Q: The target is a bacterial cyclase, with this sequence: MPVFDYSFTVAAPLAAVRDFHRDTTALRRLTPPPTIVQIHSVEPLAEGSVSRFTLWVGPLPLRWKAVHRNVSDRGFTDVQAEGPARRWEHTHTFVPLGPDLTEIREHIEYEHKPGVWGVVTRLLFSWPNLRFMFAYRAWATRRGLRRPAGT

The starting minibinder has this sequence: DAIMKELKKLMKDKLQWFVDLGREDVEDGEDISELREVFNLFIEASKLIQKDYLEMIGEEFDEEEFKRLTAKYEKAFDELEALQ

In silico complex, binder last:
């Protein structure tokens, strides 16, 4: 079972990091263009809340339903209920290291489907591509927390 | 083949997007060293995705072509960093 771990620090308090991730537009902000996020519905983040969206990788649609678990000020887990993977569980953990310094830990447990979808997810969610995607997220998070909402 | 053509197109489109973003950030006085690291990781990820796909279909990866396709974007980013 593949596991992916990525962590980084940001010069921001825990509350700012928490609020940044609770914003319903967070997925769009943290996804690199030209990949397109088409949101169908997003409930406010809470235990059992649901997000439905499609990720467009060029002409390829990846339809996704995420259910949120273990929601707190210190993190949450996105569980794929419907999507291209056999299993996808993405845990965000926020660790305060000081009043203006927070560590963000990303942990993904996932499994590929057999057949065509397994080929797709092995290419798109390979370790090198996940590493790129989360390095982008780290950059975007730091940039977003330097530029408060509304700028 | 059609999948390789699409992978190369997506790669070039994203590389151009990174260069455009870097230019905007330089113009705004932002440091782009972290963005360069992300750009480099994208190139490596793209290379490995293309290698993995070609291995699956029994074809060889063309290293020289890959370098030619990425060279102008790497040079453009080098020039942006030189302005800082």
């Amino acid at each position: 079972m593949p596991v992916f771990d990525y962590s980084f620090t940001v010069a921001a308090p825990l509350a700012a990091v928490r609020d940044f991730h609770r914003d319903t537009t967070a997925l769009r902000r943290l996804t690199p263009p030209p990949t397109i996020v088409q949101i169908h519905s997003v409930e406010p983040l809470a235990e059992g809340s649901v997000s439905r969206f499609t990720l467009w990788v060029g002409p390829l649609p990846l339809r996704w339903k995420a259910v949120h678990r273990n929601v707190s000020d210190r993190g949450f887990t996105d569980v794929q209920a419907e999507g291209p993977a056999r299993r996808w569980e993405h845990t965000h953990t926020f660790v305060p290291l000081g009043p203006d310094l927070t560590e963000i830990r990303e942990h993904i447990e996932y499994e590929h489907k057999p057949g065509v979808w397994g080929v797709v997810t092995r290419l798109l969610f390979s370790w090198p591509n996940l590493r790129f995607m989360f390095a982008y997220r780290a950059w975007a998070t730091r940039r977003g927390l330097r530029r408060p909402a509304g700028t | 083949d059609a999948i390789m053509k699409e992978l190369k197109k997506l790669m070039k489109d994203k590389l151009q997007w990174f260069v455009d973003l870097g230019r905007e950030d330089v113009e705004d006085g932002e440091d782009i060293s972290e963005l360069r690291e992300v750009f480099n990781l994208f190139i490596e990820a793209s290379k490995l995705i293309q290698k993995d796909y070609l291995e699956m279909i029994g074809e060889e990866f063309d290293e020289e072509e890959f370098k030619r396709l990425t060279a102008k974007y790497e040079k453009a980013f080098d020039e942006l960093e030189a302005l800082q």

A: All the structures and binding outcomes discussed here are computed predictions, not measurements.

Q: The first round is E30→Q in the binder. What does it do?

A: E30 sits in a loop and forms salt bridges with the target's R146 and R147. The mutation is predicted to strengthen binding, so this variant becomes the parent, the design that further mutations are made in and compared with. Q30 hydrogen-bonds to R146. A neutral amide apparently suffices here, though the contacts don't explain why it beats two salt bridges.

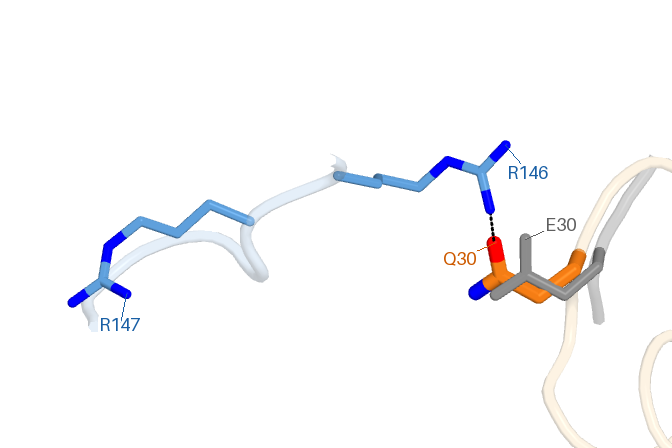
E30→Q beside R146 and R147, with the binder's old side chain in gray, its new one in orange and target residues in blue. Throughout, dashed lines are the polar contacts of just the one model drawn; the text follows the consensus of the predictions, so the two can differ.

Q: What about E6→D, in the binder's first helix?

A: E6 rests against the target's P59. Shortening it is predicted to weaken binding, and the parent keeps E6. D6 makes no lasting contact with the target. Aspartate has the same charge but one less methylene, so the likely problem is reach.

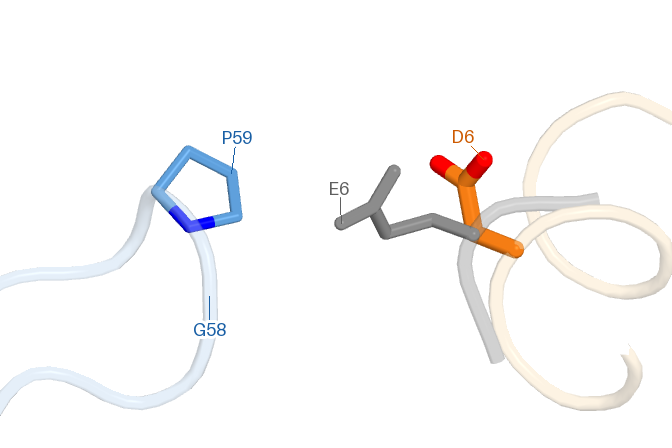
E6→D, with the target's G58 and P59.

Q: Further along that helix, how does L21→R fare?

A: L21 lies against the target's W139. Arginine is predicted to strengthen binding and joins Q30 in the parent. R21 still meets W139, although it comes near the like charge of target R143. Elsewhere, binder L10 gains a contact with target V57, and binder W17 with W139. Arginine's long side chain can lie along an aromatic ring, and the added packing may outweigh any repulsion.

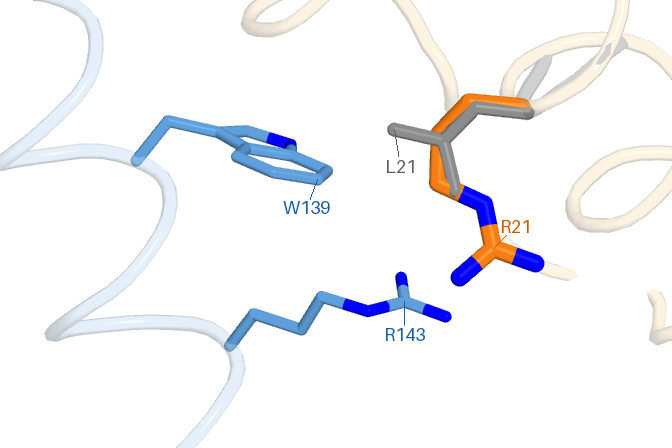
L21→R, with the target's W139 and R143.

Q: What happens with V38→Y, in the second helix?

A: V38 nestles among the target's F132, A135 and Y136. Tyrosine is predicted to weaken binding greatly, so valine stays. The binder can no longer be placed on the target with confidence, leaving no new contacts to interpret. The site probably fits a small hydrophobic side chain too closely to accept a large ring.

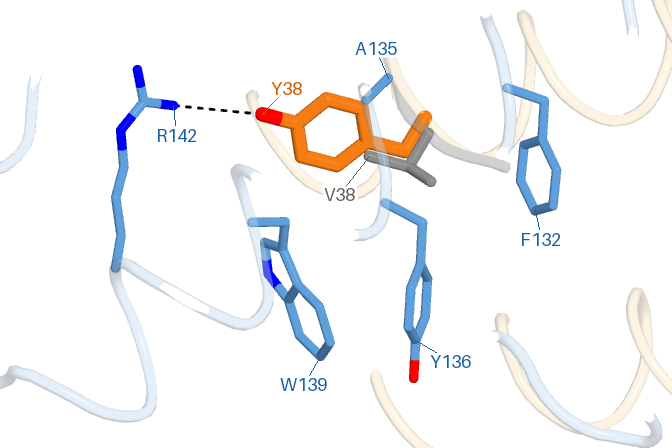
V38→Y, with the target's F132, A135, Y136, W139 and R142.

Q: Back in the loop, what does Q30→L do?

A: The parent's Q30 hydrogen-bonds to target R146. Predicted binding is about the same with leucine, and Q30 is retained. L30 leans on R146, while binder E34 gains a hydrogen bond to the backbone of target W139. These contacts may simply make up for the one lost.

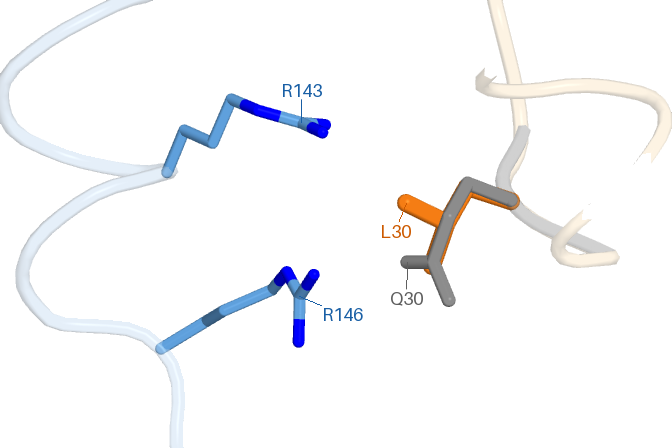
Q30→L, with the target's R143 and R146.

Q: And E6→Q?

A: E6 contacts the target's P59, and removing its charge leaves predicted binding essentially unchanged. The parent stays as it is. Q6 is as long as glutamate and still reaches P59, which suggests that length matters more than charge here.

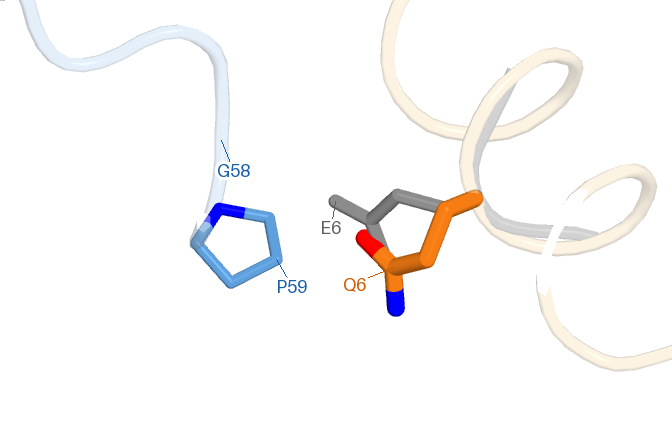
E6→Q, with the target's G58 and P59.

Q: How does R21→M compare with the parent?

A: R21 lies on target W139, close to the positive R143. Methionine makes little difference to predicted binding, so R21 remains. M21 keeps the W139 contact without the like-charge pairing, implying that the repulsion costs little. Both residues are long and flexible, which may suit this spot better than the branched leucine.

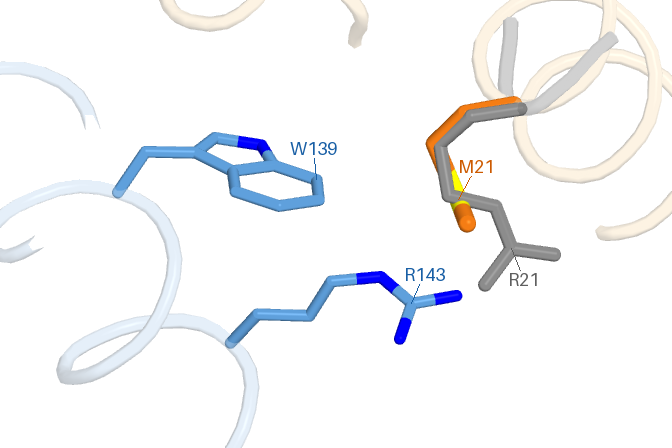
R21→M, with the target's W139 and R143.

Q: What comes of W17→L, also in the first helix?

A: W17 spans the target's P33, Y136 and W139. This mutation is predicted to weaken binding sharply and is dropped. L17 touches P33 and P34 in the target's loop but neither aromatic residue on its helix. In this parent, leucine seems a poor substitute for a broad ring that links the two surfaces.

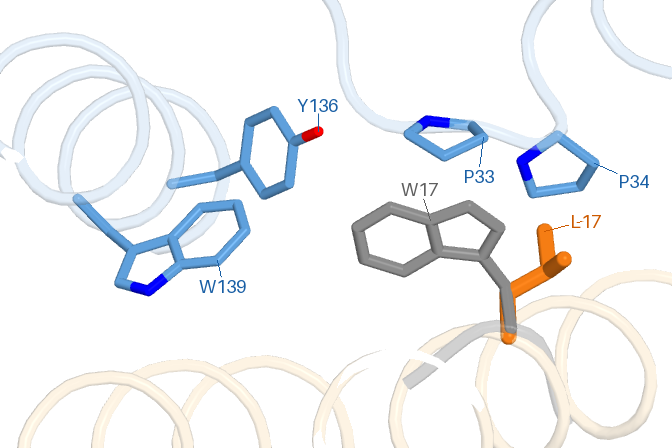
W17→L, with the target's P33, P34, Y136 and W139.

Q: What about A45→G, in the second helix?

A: A45 sets its methyl group against target P128. Removing it is predicted to weaken binding by a large margin, and the parent keeps alanine. G45 only grazes P128. Glycine also tends to destabilize helices, so lost packing and a looser backbone could both contribute.

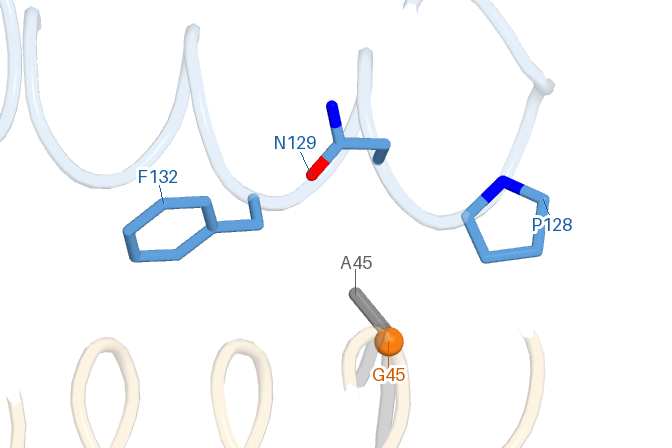
A45→G, with the target's P128, N129 and F132.

Q: One turn along, what does I49→N do?

A: I49 sits against the target's N129. Predicted binding holds about level, and the mutation is not kept. N49 hydrogen-bonds to the backbone of target L123, while binder Q30 loses its bond to R146. The gains and losses may roughly cancel.

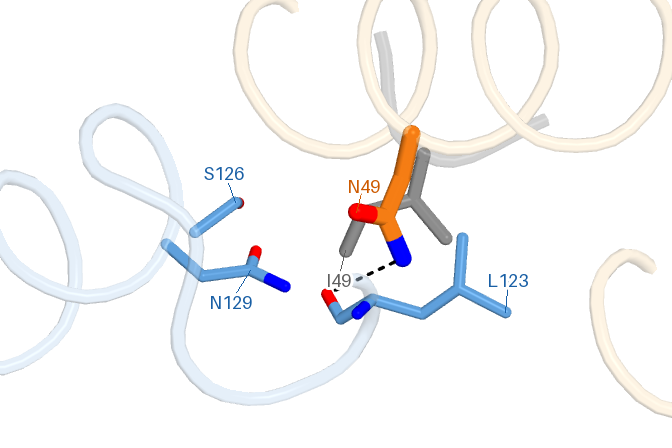
I49→N, with the target's L123, S126 and N129.

Q: How about E44→W, on the same helix?

A: E44 only brushes target R131. Tryptophan brings no appreciable change in predicted binding, so E44 stays. W44 does lie against the target's W127, P128 and R131, but more contact need not mean a better design. The contacts alone don't show why it gains nothing.

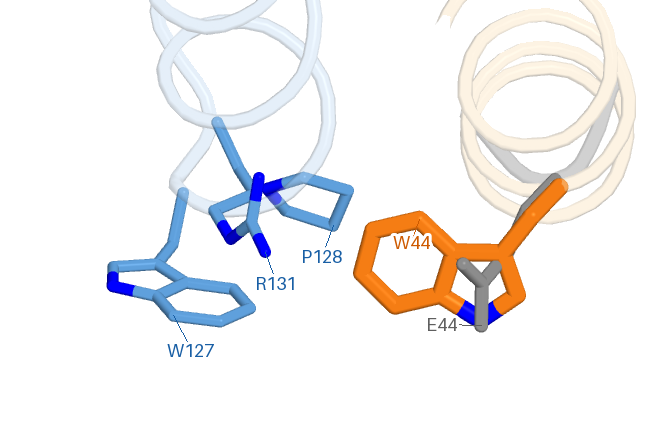
E44→W, with the target's W127, P128 and R131.

Q: What does E6→I do?

A: With E6, the parent touches target P59. Binding is predicted to stay much the same with isoleucine, which is not carried forward. I6 also meets P59. Since glutamate, glutamine and isoleucine all manage this and aspartate does not, touching the proline ring seems to count for more than polarity.

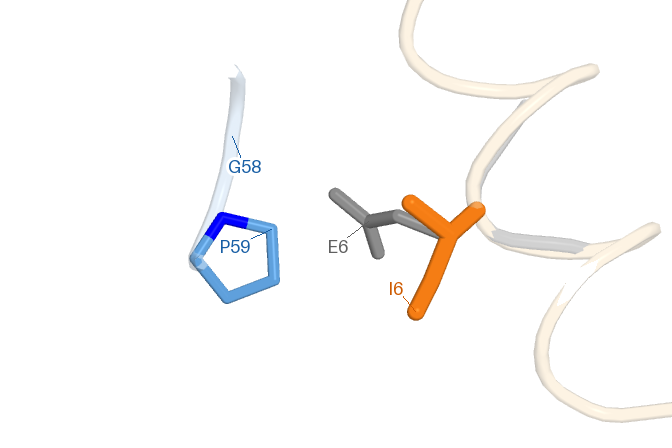
E6→I, with the target's G58 and P59.

Q: And V38→G?

A: V38 fills the space among target F132, A135 and Y136. Glycine is predicted to weaken binding severely, and valine is kept. As with tyrosine, no reliable bound arrangement emerges. Glycine probably leaves a cavity and loosens the helix, so the two variants together suggest a narrow tolerance for size.

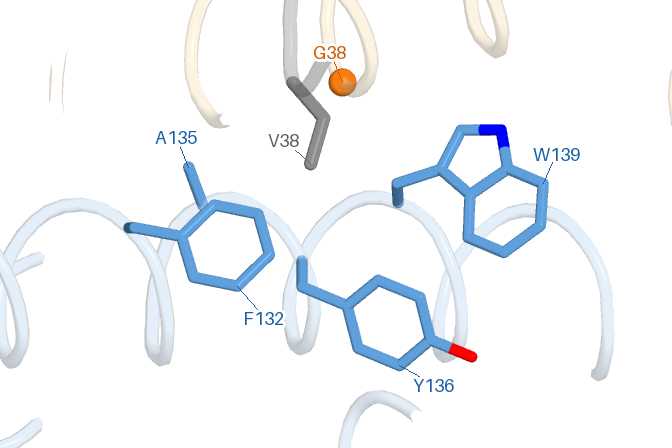
V38→G, with the target's F132, A135, Y136 and W139.

Q: Toward the end of the second helix, what follows from D52→W?

A: In the parent, D52 makes only glancing contact with target L123. The mutation is predicted to weaken binding markedly and is discarded. W52 settles against L123, binder E24 gains a salt bridge to target R143, and Q30 lies against R146. However, the binder's E6, L10 and I49 lose their respective contacts with P59, V57 and N129. Accommodating the bulky ring may shift the whole binder.

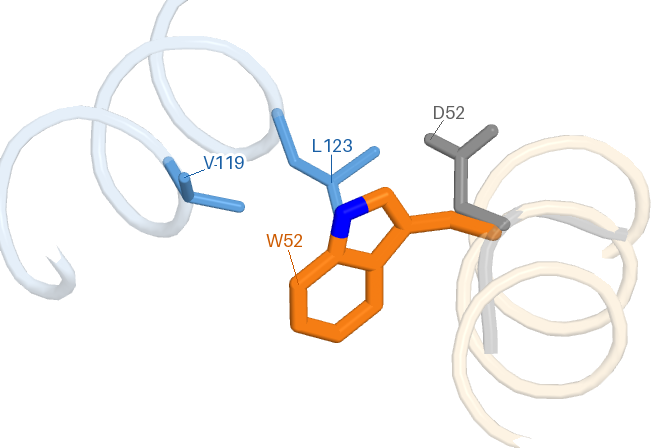
D52→W, with the old binder laid onto the new pose beside the target's V119 and L123.

Q: What happens with K14→G, in the first helix?

A: K14 lies against the target's P33, P34 and F132. Glycine here is predicted to strengthen binding, and it enters the parent alongside R21 and Q30. G14 scarcely reaches the two prolines, but binder L10 and F42 now meet P34, and binder F18 meets P33. Binder A45 loses its contact with P128. Removing the lysine plausibly lets the target's loop settle closer among hydrophobic side chains, repaying the cost of glycine in a helix.

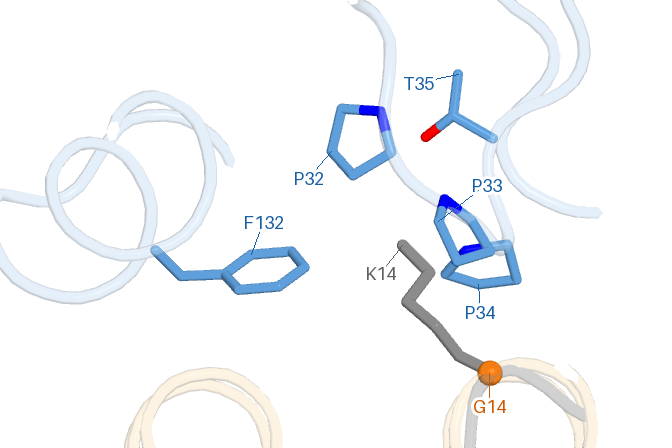
K14→G, with the target's P32, P33, P34, T35 and F132.

Q: How does E44→W fare in this parent?

A: E44 still hardly touches target R131. Once again predicted binding is about unchanged, and the mutation is left out. W44 covers the target's W127, P128 and R131 as before, so this patch appears to offer tryptophan little net benefit in either background.

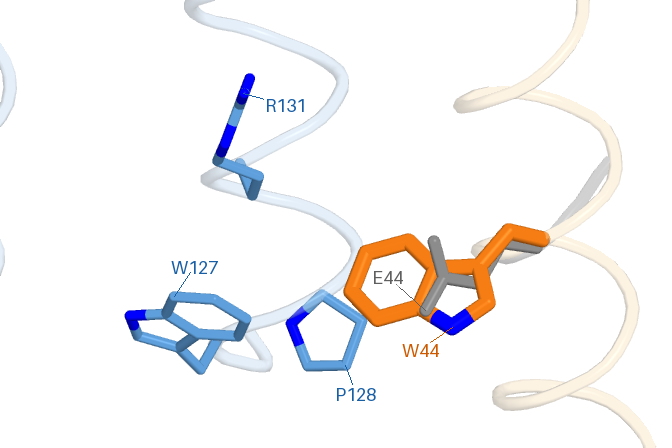
E44→W in the G14 parent, with the target's W127, P128 and R131.

Q: And W17→I?

A: W17 still bridges target P33, Y136 and W139. Isoleucine is predicted to bind about as well, and the parent keeps W17. I17 contacts only P33, so losing the aromatic contacts cannot by itself explain the leucine result. The packing gained with G14 may make tryptophan less necessary, but both the substitute and the parent differ, so the cause is uncertain.

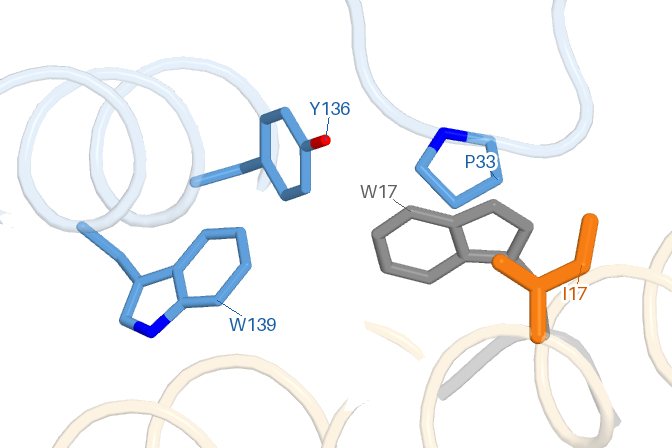
W17→I, with the target's P33, Y136 and W139.

Q: Which design is best overall?

A: It carries K14→G + L21→R + E30→Q, which together are predicted to strengthen binding greatly over the start, with a confidently modelled interface. Its sequence is: DAIMKELKKLMKDGLQWFVDRGREDVEDGQDISELREVFNLFIEASKLIQKDYLEMIGEEFDEEEFKRLTAKYEKAFDELEALQ

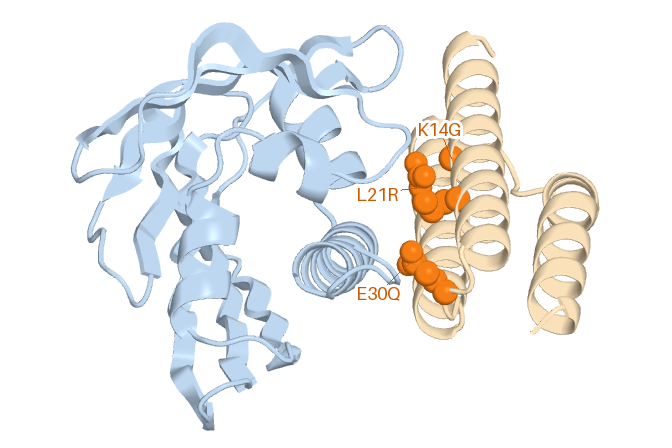
The whole final complex, with the target in pale blue, the binder in pale orange and the changes K14→G + L21→R + E30→Q as orange spheres.

Q: What does this target want from a binder?

A: The predictions favor a closely fitted hydrophobic center. Binder V38 sits among target F132, A135 and Y136, with binder F18, L41 and F42 also around F132. Glycine at binder position 14 appears to leave room for the target's P33 and P34 to meet binder L10, F18 and F42. Target W139 is covered by the binder's W17, L35 and a long side chain at 21, either arginine or methionine. Isoleucine also serves at 17 alongside G14.

Around that center, they favor a side chain at 6 that reaches target P59, and a neutral glutamine or leucine at 30. Binder D25 and E34 pair with target R143 and R142, though no round tests those salt bridges. Positions 44 and 49 tolerate the substitutions tried, without gain.

The predictions argue against tyrosine or glycine at 38 and, at least while K14 is present, against aspartate at 6, leucine at 17, glycine at 45 and tryptophan at 52.